# Side chain changes in a nanobody against a Pseudomonas pentapeptide repeat protein

The target was a pentapeptide repeat-containing protein from Pseudomonas, or possibly one domain of it.

Target sequence: MITIIFETGEKLDLPLASFAKSNLRGLELHRAVFDGLDLTEADFTGSNLRNTSFNYSLLNSAVLNGAALMNASFYWCEDEVCTSSGYYCGLC

Starting nanobody (VHH) sequence: QVQLVESGGGLVQPGRSLRLSCAASGYTLSLYFTAWYRQAPGKQRELVASITASGRTRYADSVKGRFTISRDNGKNTVYLQMNSLKPEDTAVYYCNVQRTAYWGQGTQVTVSS

This is the structural model for those sequences.
Amino acid sequence: MITIIFETGEKLDLPLASFAKSNLRGLELHRAVFDGLDLTEADFTGSNLRNTSFNYSLLNSAVLNGAALMNASFYWCEDEVCTSSGYYCGLC
Amino acid sequence: QVQLVESGGGLVQPGRSLRLSCAASGYTLSLYFTAWYRQAPGKQRELVASITASGRTRYADSVKGRFTISRDNGKNTVYLQMNSLKPEDTAVYYCNVQRTAYWGQGTQVTVSS
Repeated sequence: MITIIFETGEKLDLPLASFAKSNLRGLELHRAVFDGLDLTEADFTGSNLRNTSFNYSLLNSAVLNGAALMNASFYWCEDEVCTSSGYYCGLC
Repeated sequence: QVQLVESGGGLVQPGRSLRLSCAASGYTLSLYFTAWYRQAPGKQRELVASITASGRTRYADSVKGRFTISRDNGKNTVYLQMNSLKPEDTAVYYCNVQRTAYWGQGTQVTVSS
């Protein structure tokens, strides 16, 4: 069980053992706080990631295809692959 | 449901050490981002130290080399080891997970001769 925590204090519990390699496709994740998480190979395809934060996260090989990323923050990520295209990013 | 409890504060002389503890229930802290903040009277709350899920640490410039954040996954506890304490370290210290809006009571650290 993992829990996604939003800036509002709201929570979304998912029946997953890890954020790494997780299926997070097509979710409403507006204002979710992903700071400092291990999101290696996480799949965000088609998710609403507006106003999210990925600061200090690991995003290696994460997939962001079709995700909405307006105002998403990527300060001090551990490495690449933080684009809406999902191949690699220099946003970190 | 989820509870974070800060402890370990006290009154100490300059140059001494304290270790703060942040114990959690309801979260497996090794999956999350945990940070220590402090707030002195009349000042804004400031980030002191943080530890990521992968174990990467960061520190405010004012505490680098003196403070160490660490995590004991078996005890589900995050620590702040504070060495070479100075009067300017006097504050209430809080731990926080994933930048939630929830803030506990904190633990008071007072450094005074």

The structures described here were predicted, and every binding outcome was computed from them rather than measured.

## The CDR1 and CDR2 contacts

The first trial changed the binder's Phe33 to Gln. This CDR1 ring had rested against the target's Asp35, Gly36 and Tyr56. Carrying Gln33, the nanobody was predicted to bind about as well as the starting design. Glutamine kept the contacts with Asp35 and Gly36 but not with Tyr56, suggesting that phenylalanine gained little from touching that ring. The change was not kept.

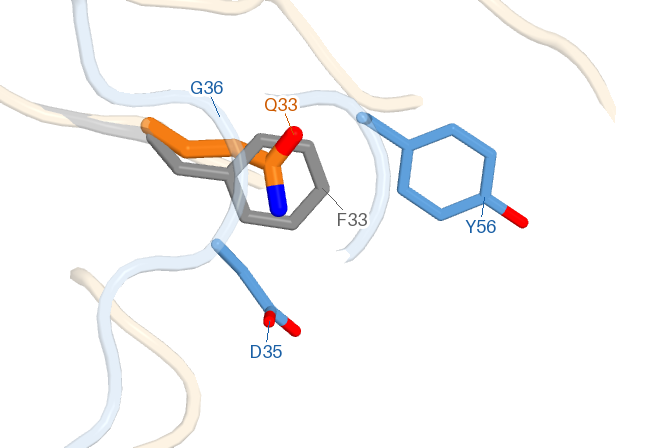
Phe33 to Gln, with the old side chain in gray, the new one in orange and the target's Asp35, Gly36 and Tyr56 in blue. The close-ups each come from a single predicted structure, whose polar contacts are dashed; only those that persist from model to model count as bonds in the text.

In CDR2, the next trial changed Arg56 to Phe. The arginine had hydrogen bonded to the backbone of the target's Trp76 and lain against Glu78, forming a salt bridge. Swapping in Phe56 was expected to leave an about equally good binder. The ring found no steady partner, while the binder's Tyr27 lost its hydrogen bond to target Lys11 and its Arg58 left target Trp76. These contacts apparently contributed little. Arg56 stayed.

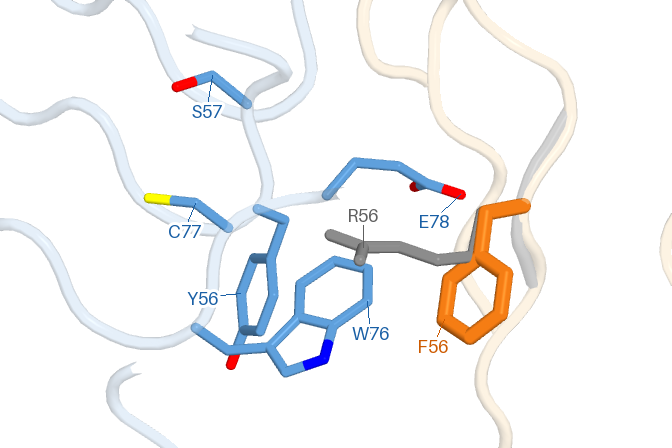
Arg56 to Phe, shown with the target's Tyr56, Trp76 and Glu78.

## Around the target's Asp35

The change of Arg99 to Tyr, in CDR3, replaced a residue that leaned on the target's Val33 and formed a salt bridge with Asp35. For this variant, the predicted affinity declined sharply. The nanobody could not be placed on the target with confidence, so its new contacts were unknown. Losing the positive charge beside Asp35 was a plausible cause, and the change was dropped.

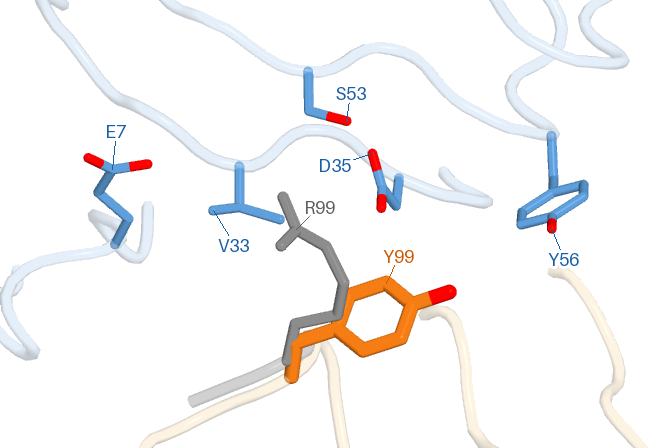
Arg99 to Tyr, shown with the target's Glu7, Val33, Asp35 and Tyr56.

Back in CDR1, a trial changed Phe33 to Tyr, adding a hydroxyl to the ring that met the target's Asp35, Gly36 and Tyr56. With Tyr33 in place, modelled binding was stronger than for the starting design. Tyrosine touched the same residues, so the contacts did not explain the gain. A ring with a polar tip may simply have suited this partly polar patch. The variant became the best design so far.

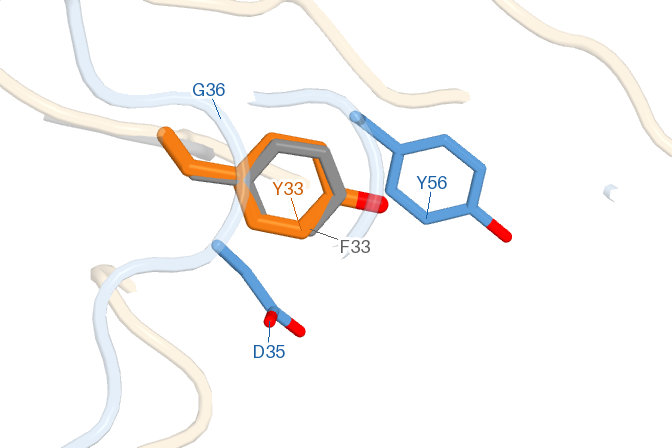
Phe33 to Tyr, shown with the target's Asp35, Gly36 and Tyr56.

On that design, the next trial changed Gln98 to Met in CDR3. The glutamine had nestled against the target's Ile5 and Leu37 and hydrogen bonded to the backbone of Val33 and Asp35. Carrying Met98, the nanobody was predicted to be a far weaker binder than the best design so far. Methionine touched the target's Ile5, Val33, Phe34, Asp35 and Leu37, but the hydrogen bonds vanished and the binder's Arg99 left Val33. Wider packing probably could not pay for covering polar backbone groups without giving them a partner. Gln98 stayed.

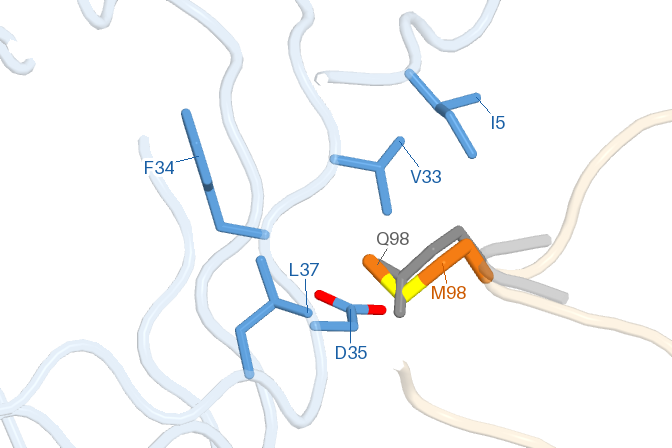
Gln98 to Met, shown with the target's Ile5, Val33, Phe34, Asp35 and Leu37.

Arg99 to Tyr was then tried in the Tyr33 design, where the arginine still touched the target's Val33 and paired with Asp35. Swapping in Tyr99 was expected to leave a much weaker binder. Again no reliable placement emerged, which suggested that the binder's Tyr33 could not compensate for the missing charge pair. The change was discarded.

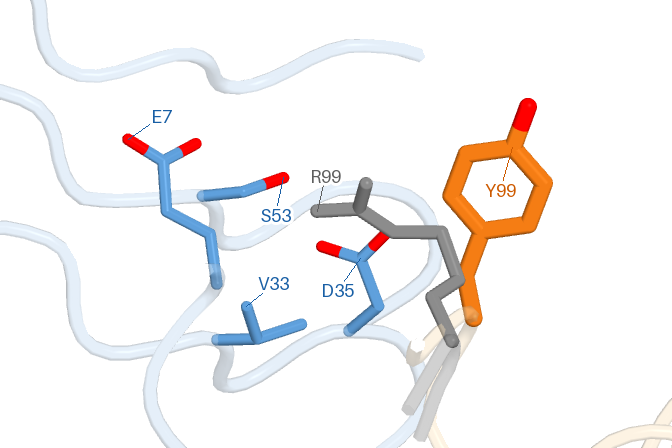
Arg99 to Tyr, shown with the target's Glu7, Val33, Asp35 and Ser53.

## The target's N-terminal strands and nearby loops

The next trial changed Thr100 to Val in CDR3. The threonine had touched the target's Ile5 at the start but had no steady partner in the best design so far. For the Val100 variant, the predicted affinity improved. Valine settled against the target's Glu7, and the binder's Tyr102 came to lie on target Ile5 and Lys11, although the binder's Arg99 left target Val33. Exchanging a hydroxyl for a methyl group preserves the branched shape, and the less polar residue may have helped seat the loop along the target's strands. Val100 was carried forward with Tyr33.

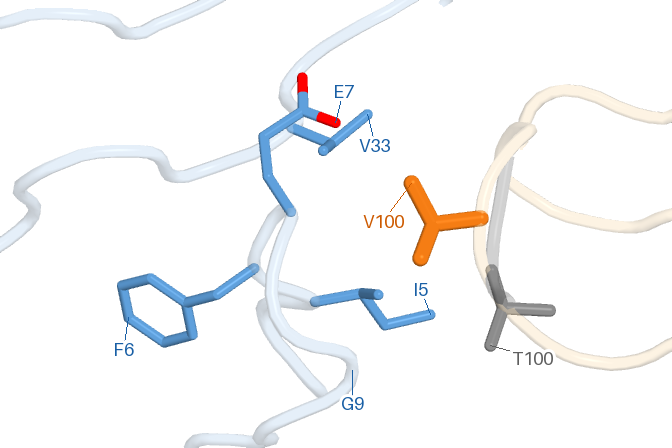
Thr100 to Val, shown with the target's Ile5, Glu7 and Val33.

In CDR1, a trial changed Tyr32 to Asn. The tyrosine had hydrogen bonded to the backbone of the target's Thr3, in a strand, and pressed against Phe19. With Asn32 in place, computed binding was weaker than for the best design so far. Asparagine only grazed the target's Phe19, Gly36 and Leu37. Though able to form hydrogen bonds, it was probably too short to reach Thr3, and it offered Phe19 no ring. Tyr32 was retained.

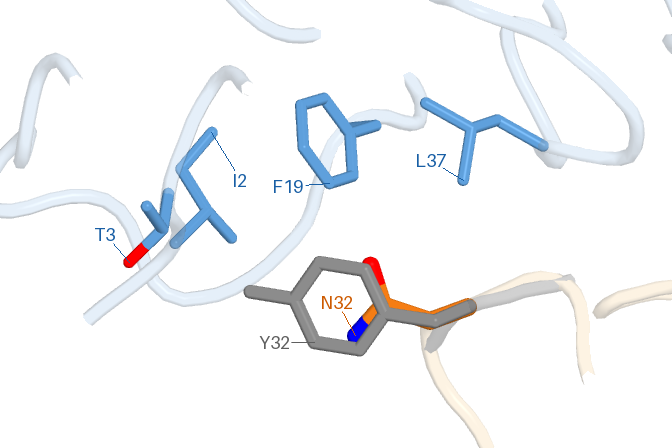
Tyr32 to Asn, shown with the target's Thr3, Phe19 and Leu37.

The following trial changed Arg99 to Asn. By now this CDR3 arginine formed salt bridges with the target's Glu7 as well as Asp35. Carrying Asn99, the nanobody was predicted to bind far more weakly. Asparagine hydrogen bonded to Asp35, but the binder's Val100 shifted from target Glu7 to Ile5, and its Tyr102 lost target Ile5 and Lys11. A neutral hydrogen bond seemed a poor substitute for a long, charged side chain between acidic groups. The change was not kept.

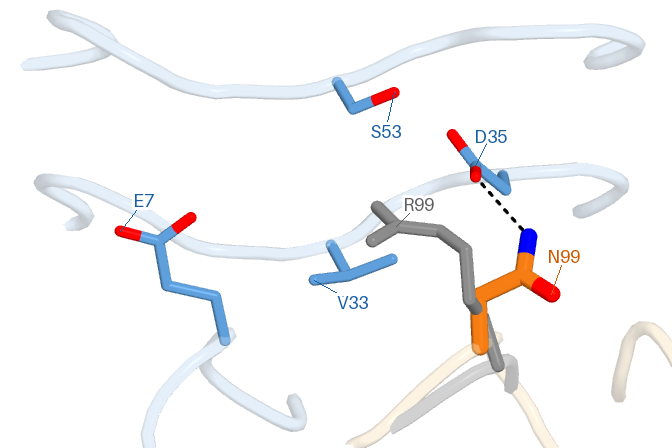
Arg99 to Asn, shown with the target's Glu7, Val33 and Asp35.

Tyr33 to His altered the CDR1 ring that lay against the target's Asp35, Gly36 and Tyr56. Swapping in His33 was expected to leave a weaker binder. Histidine kept Asp35 and Gly36 but lost Tyr56, and the binder's Tyr102 came off target Ile5. Glutamine had also lost Tyr56 and still matched phenylalanine, so the decline more likely reflected giving up an advantage particular to tyrosine than losing that contact alone. Tyr33 stayed.

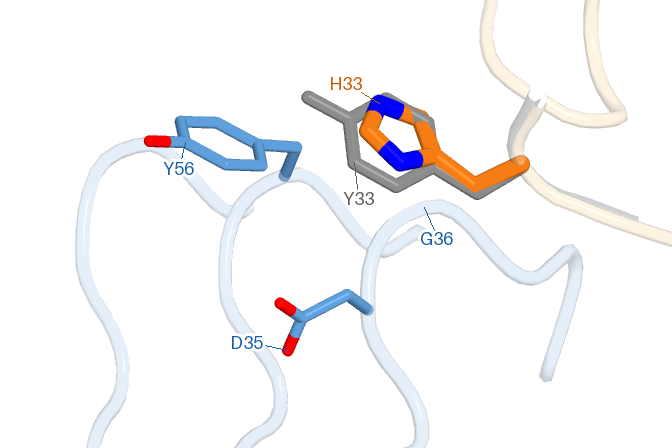
Tyr33 to His, shown with the target's Asp35, Gly36 and Tyr56.

## CDR1 and the target's Phe19

The next trial changed Leu31 to Val, where the leucine had only brushed the target's Ile2, Ala17, Phe19 and Leu37. For the Val31 variant, the predicted affinity held roughly steady. Valine rested against Phe19, perhaps trading scattered light contact for a closer one of similar worth. Either hydrophobic residue appeared acceptable, and Leu31 remained.

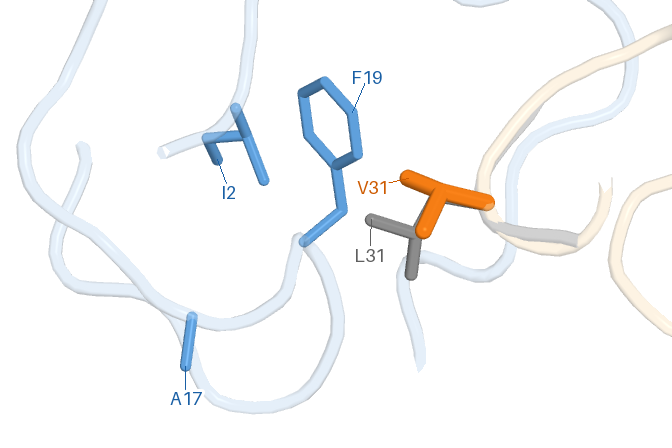
Leu31 to Val, shown with the target's Ile2, Ala17 and Phe19.

At the neighbouring position, Tyr32 to Ala replaced the residue that bonded to the target's Thr3 backbone and leaned on Phe19. With Ala32 in place, modelled binding was weaker than for the best design so far. Alanine made only glancing contact with target Gly36 and Leu37. The binder's Gln98 also lost its hydrogen bonds to the target's Val33 and Asp35 backbone and its contact with Leu37. As with asparagine, the missing ring and reach were the likely cause, here perhaps compounded by the disturbance at Gln98. The change was dropped.

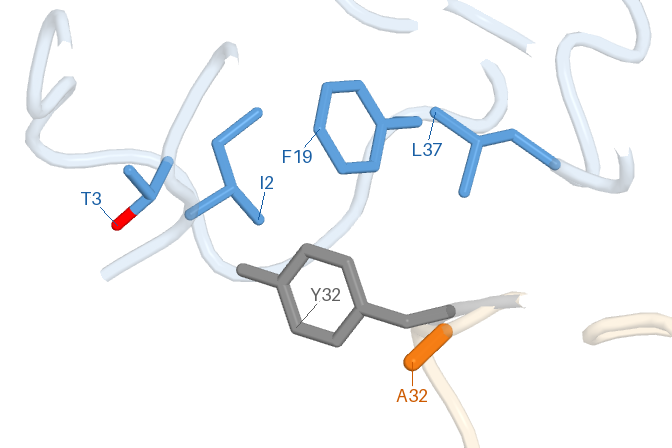
Tyr32 to Ala, shown with the target's Thr3, Phe19 and Leu37.

## From the target's Trp76 loop to its Ile5 strand

In CDR2, a trial changed Arg58 to Leu. The arginine had lain against the target's Tyr56 and hydrogen bonded to it. Carrying Leu58, the nanobody was predicted to bind much like the best design so far. Leucine touched the target's Tyr56 and Trp76, so nonpolar contact with these aromatic residues may have offset the lost hydrogen bond. Arg58 was kept.

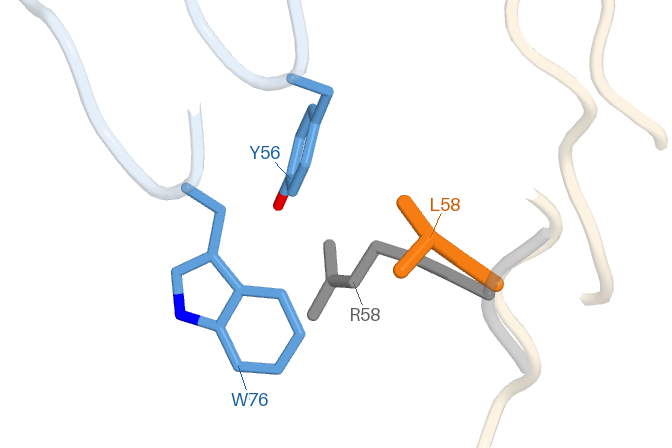
Arg58 to Leu, shown with the target's Tyr56 and Trp76.

At the end of CDR3, Tyr102 to Arg replaced a ring that rested on the target's Ile5 and Lys11. Swapping in Arg102 was expected to weaken binding. Arginine found no lasting contact, the binder's Arg99 lost its salt bridge to target Glu7, and its Val100 moved from Glu7 to Ile5. A ring can cover isoleucine and the hydrocarbon stem of lysine, whereas a positive charge was probably unwelcome near Lys11. Tyr102 stayed.

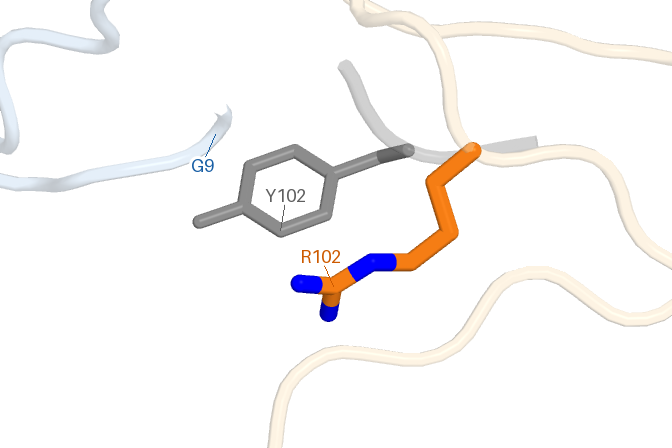
Tyr102 to Arg, with the old binder laid onto the new pose and the target's Gly9 drawn.

The next trial changed Tyr27 to Trp in CDR1. In the best design so far, this tyrosine only skimmed the target's Thr3 and Ile5. For the Trp27 variant, the computed affinity was essentially unchanged. The larger ring made fuller contact with Ile5, but that apparently added little at such a lightly engaged position. The change was not carried forward.

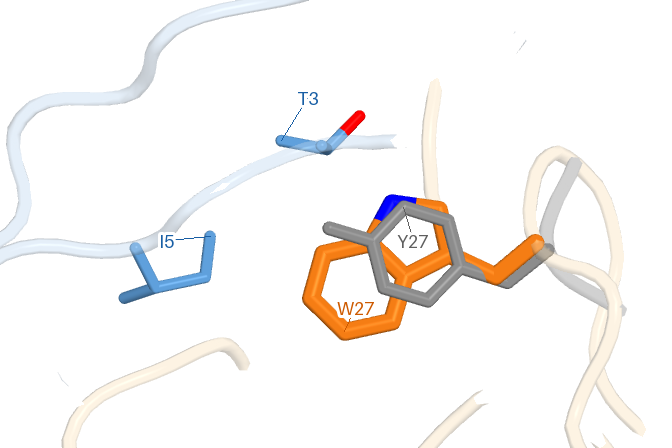
Tyr27 to Trp, shown with the target's Thr3 and Ile5.

Arg56 to Ile returned to the CDR2 residue that bonded to the target's Trp76 backbone and lay against Glu78 in a salt bridge. With Ile56 in place, predicted binding was about the same as for the best design so far. Isoleucine simply leaned on Trp76. Together with the phenylalanine trial, this suggested that the salt bridge was dispensable, as charge pairs can be when water competes for them. Arg56 remained.

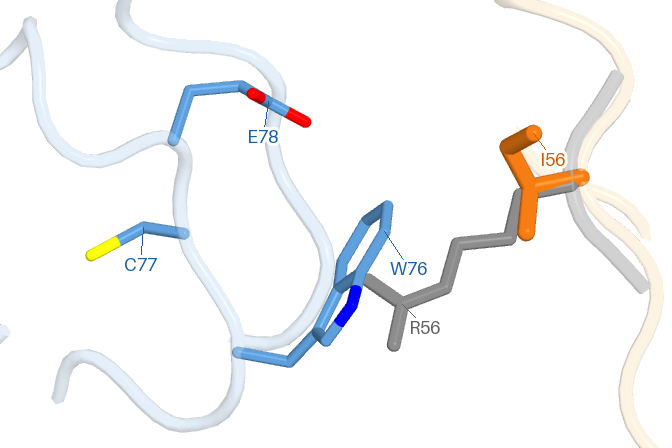
Arg56 to Ile, shown with the target's Trp76, Cys77 and Glu78.

## Along CDR3

A trial changed Ala101 to Leu, where the alanine had made only faint contact with the target's Ile5. Carrying Leu101, the nanobody was predicted to bind about as well as the best design so far. Leucine reached target Ile5 and Lys11, and the binder's Arg99 regained target Val33, but its Tyr102 lost Ile5. The leucine may have taken over surface that its neighbour already covered, for no net gain. Ala101 stayed.

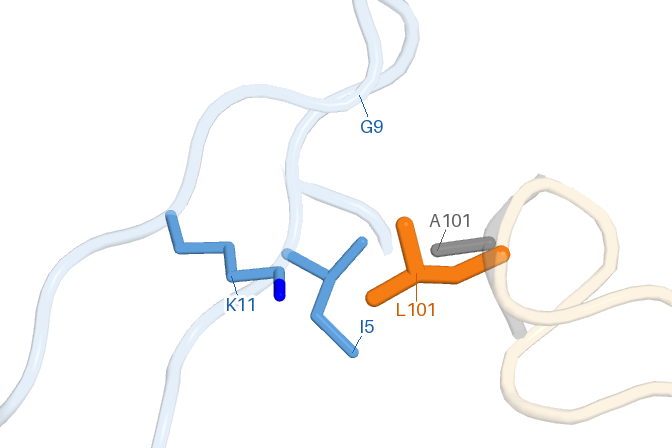
Ala101 to Leu, shown with the target's Ile5, Gly9 and Lys11.

Arg99 to Ser replaced the side chain that formed salt bridges with the target's Glu7 and Asp35. Swapping in Ser99 was expected to leave a far weaker binder. Serine scarcely reached target Val33 and Asp35, and the binder's Tyr102 lost target Ile5. Aromatic, amide and small polar replacements had all fared similarly, pointing to arginine's charge, probably with its reach, as the important feature. The change was discarded.

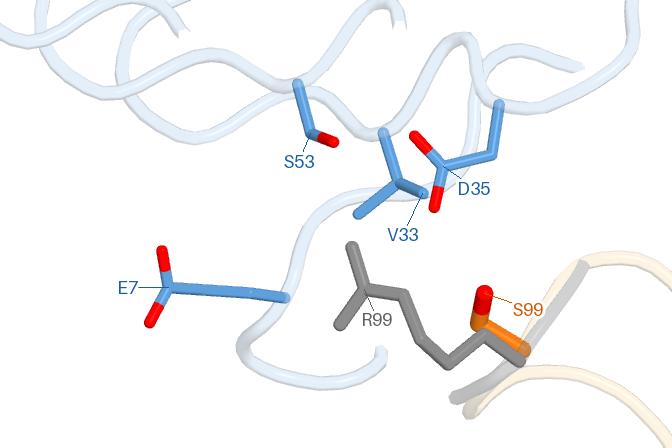
Arg99 to Ser, shown with the target's Glu7, Val33 and Asp35.

## The whole interface

The best design overall carried Phe33 to Tyr and Thr100 to Val. It was predicted to bind far more strongly than the starting nanobody, and its interface was modelled with confidence.

Final sequence: QVQLVESGGGLVQPGRSLRLSCAASGYTLSLYYTAWYRQAPGKQRELVASITASGRTRYADSVKGRFTISRDNGKNTVYLQMNSLKPEDTAVYYCNVQRVAYWGQGTQVTVSS

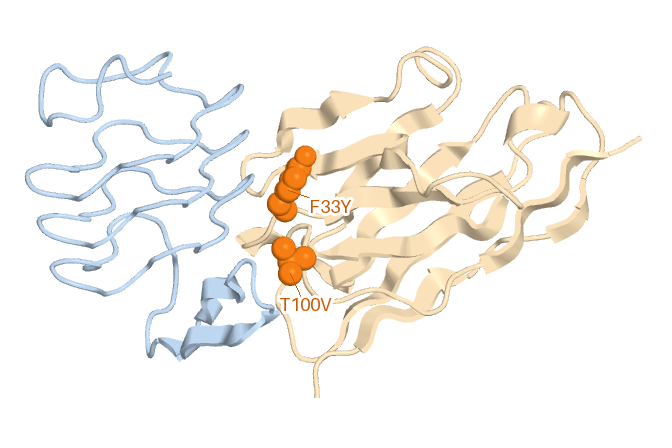
The final complex, with the target in pale blue, the binder in pale orange and the changed side chains, Tyr33 and Val100, as orange spheres.

Above all, the predictions favored a binder whose CDR3 satisfied the polar groups around the target's Asp35. Binder position 99 called for a long, positive side chain to pair with target Asp35 and Glu7, and position 98 for an amide that could hydrogen bond to the target's backbone. Further along the loop, they favored a small, branched, nonpolar valine at 100 and a tyrosine at 102 lying over target Ile5 and Lys11. In CDR1 they favored tyrosine at 32, reaching the target's Thr3 and Phe19, and at 33, against the target's Asp35, Gly36 and Tyr56.

Binder positions 27, 31, 56, 58 and 101 tolerated the hydrophobic replacements tried but gained nothing clear from them. The predictions argued against removing the charge at 99, trading the hydrogen bonds at 98 for nonpolar packing, shrinking the tyrosines at 32 and 33, or putting arginine at 102.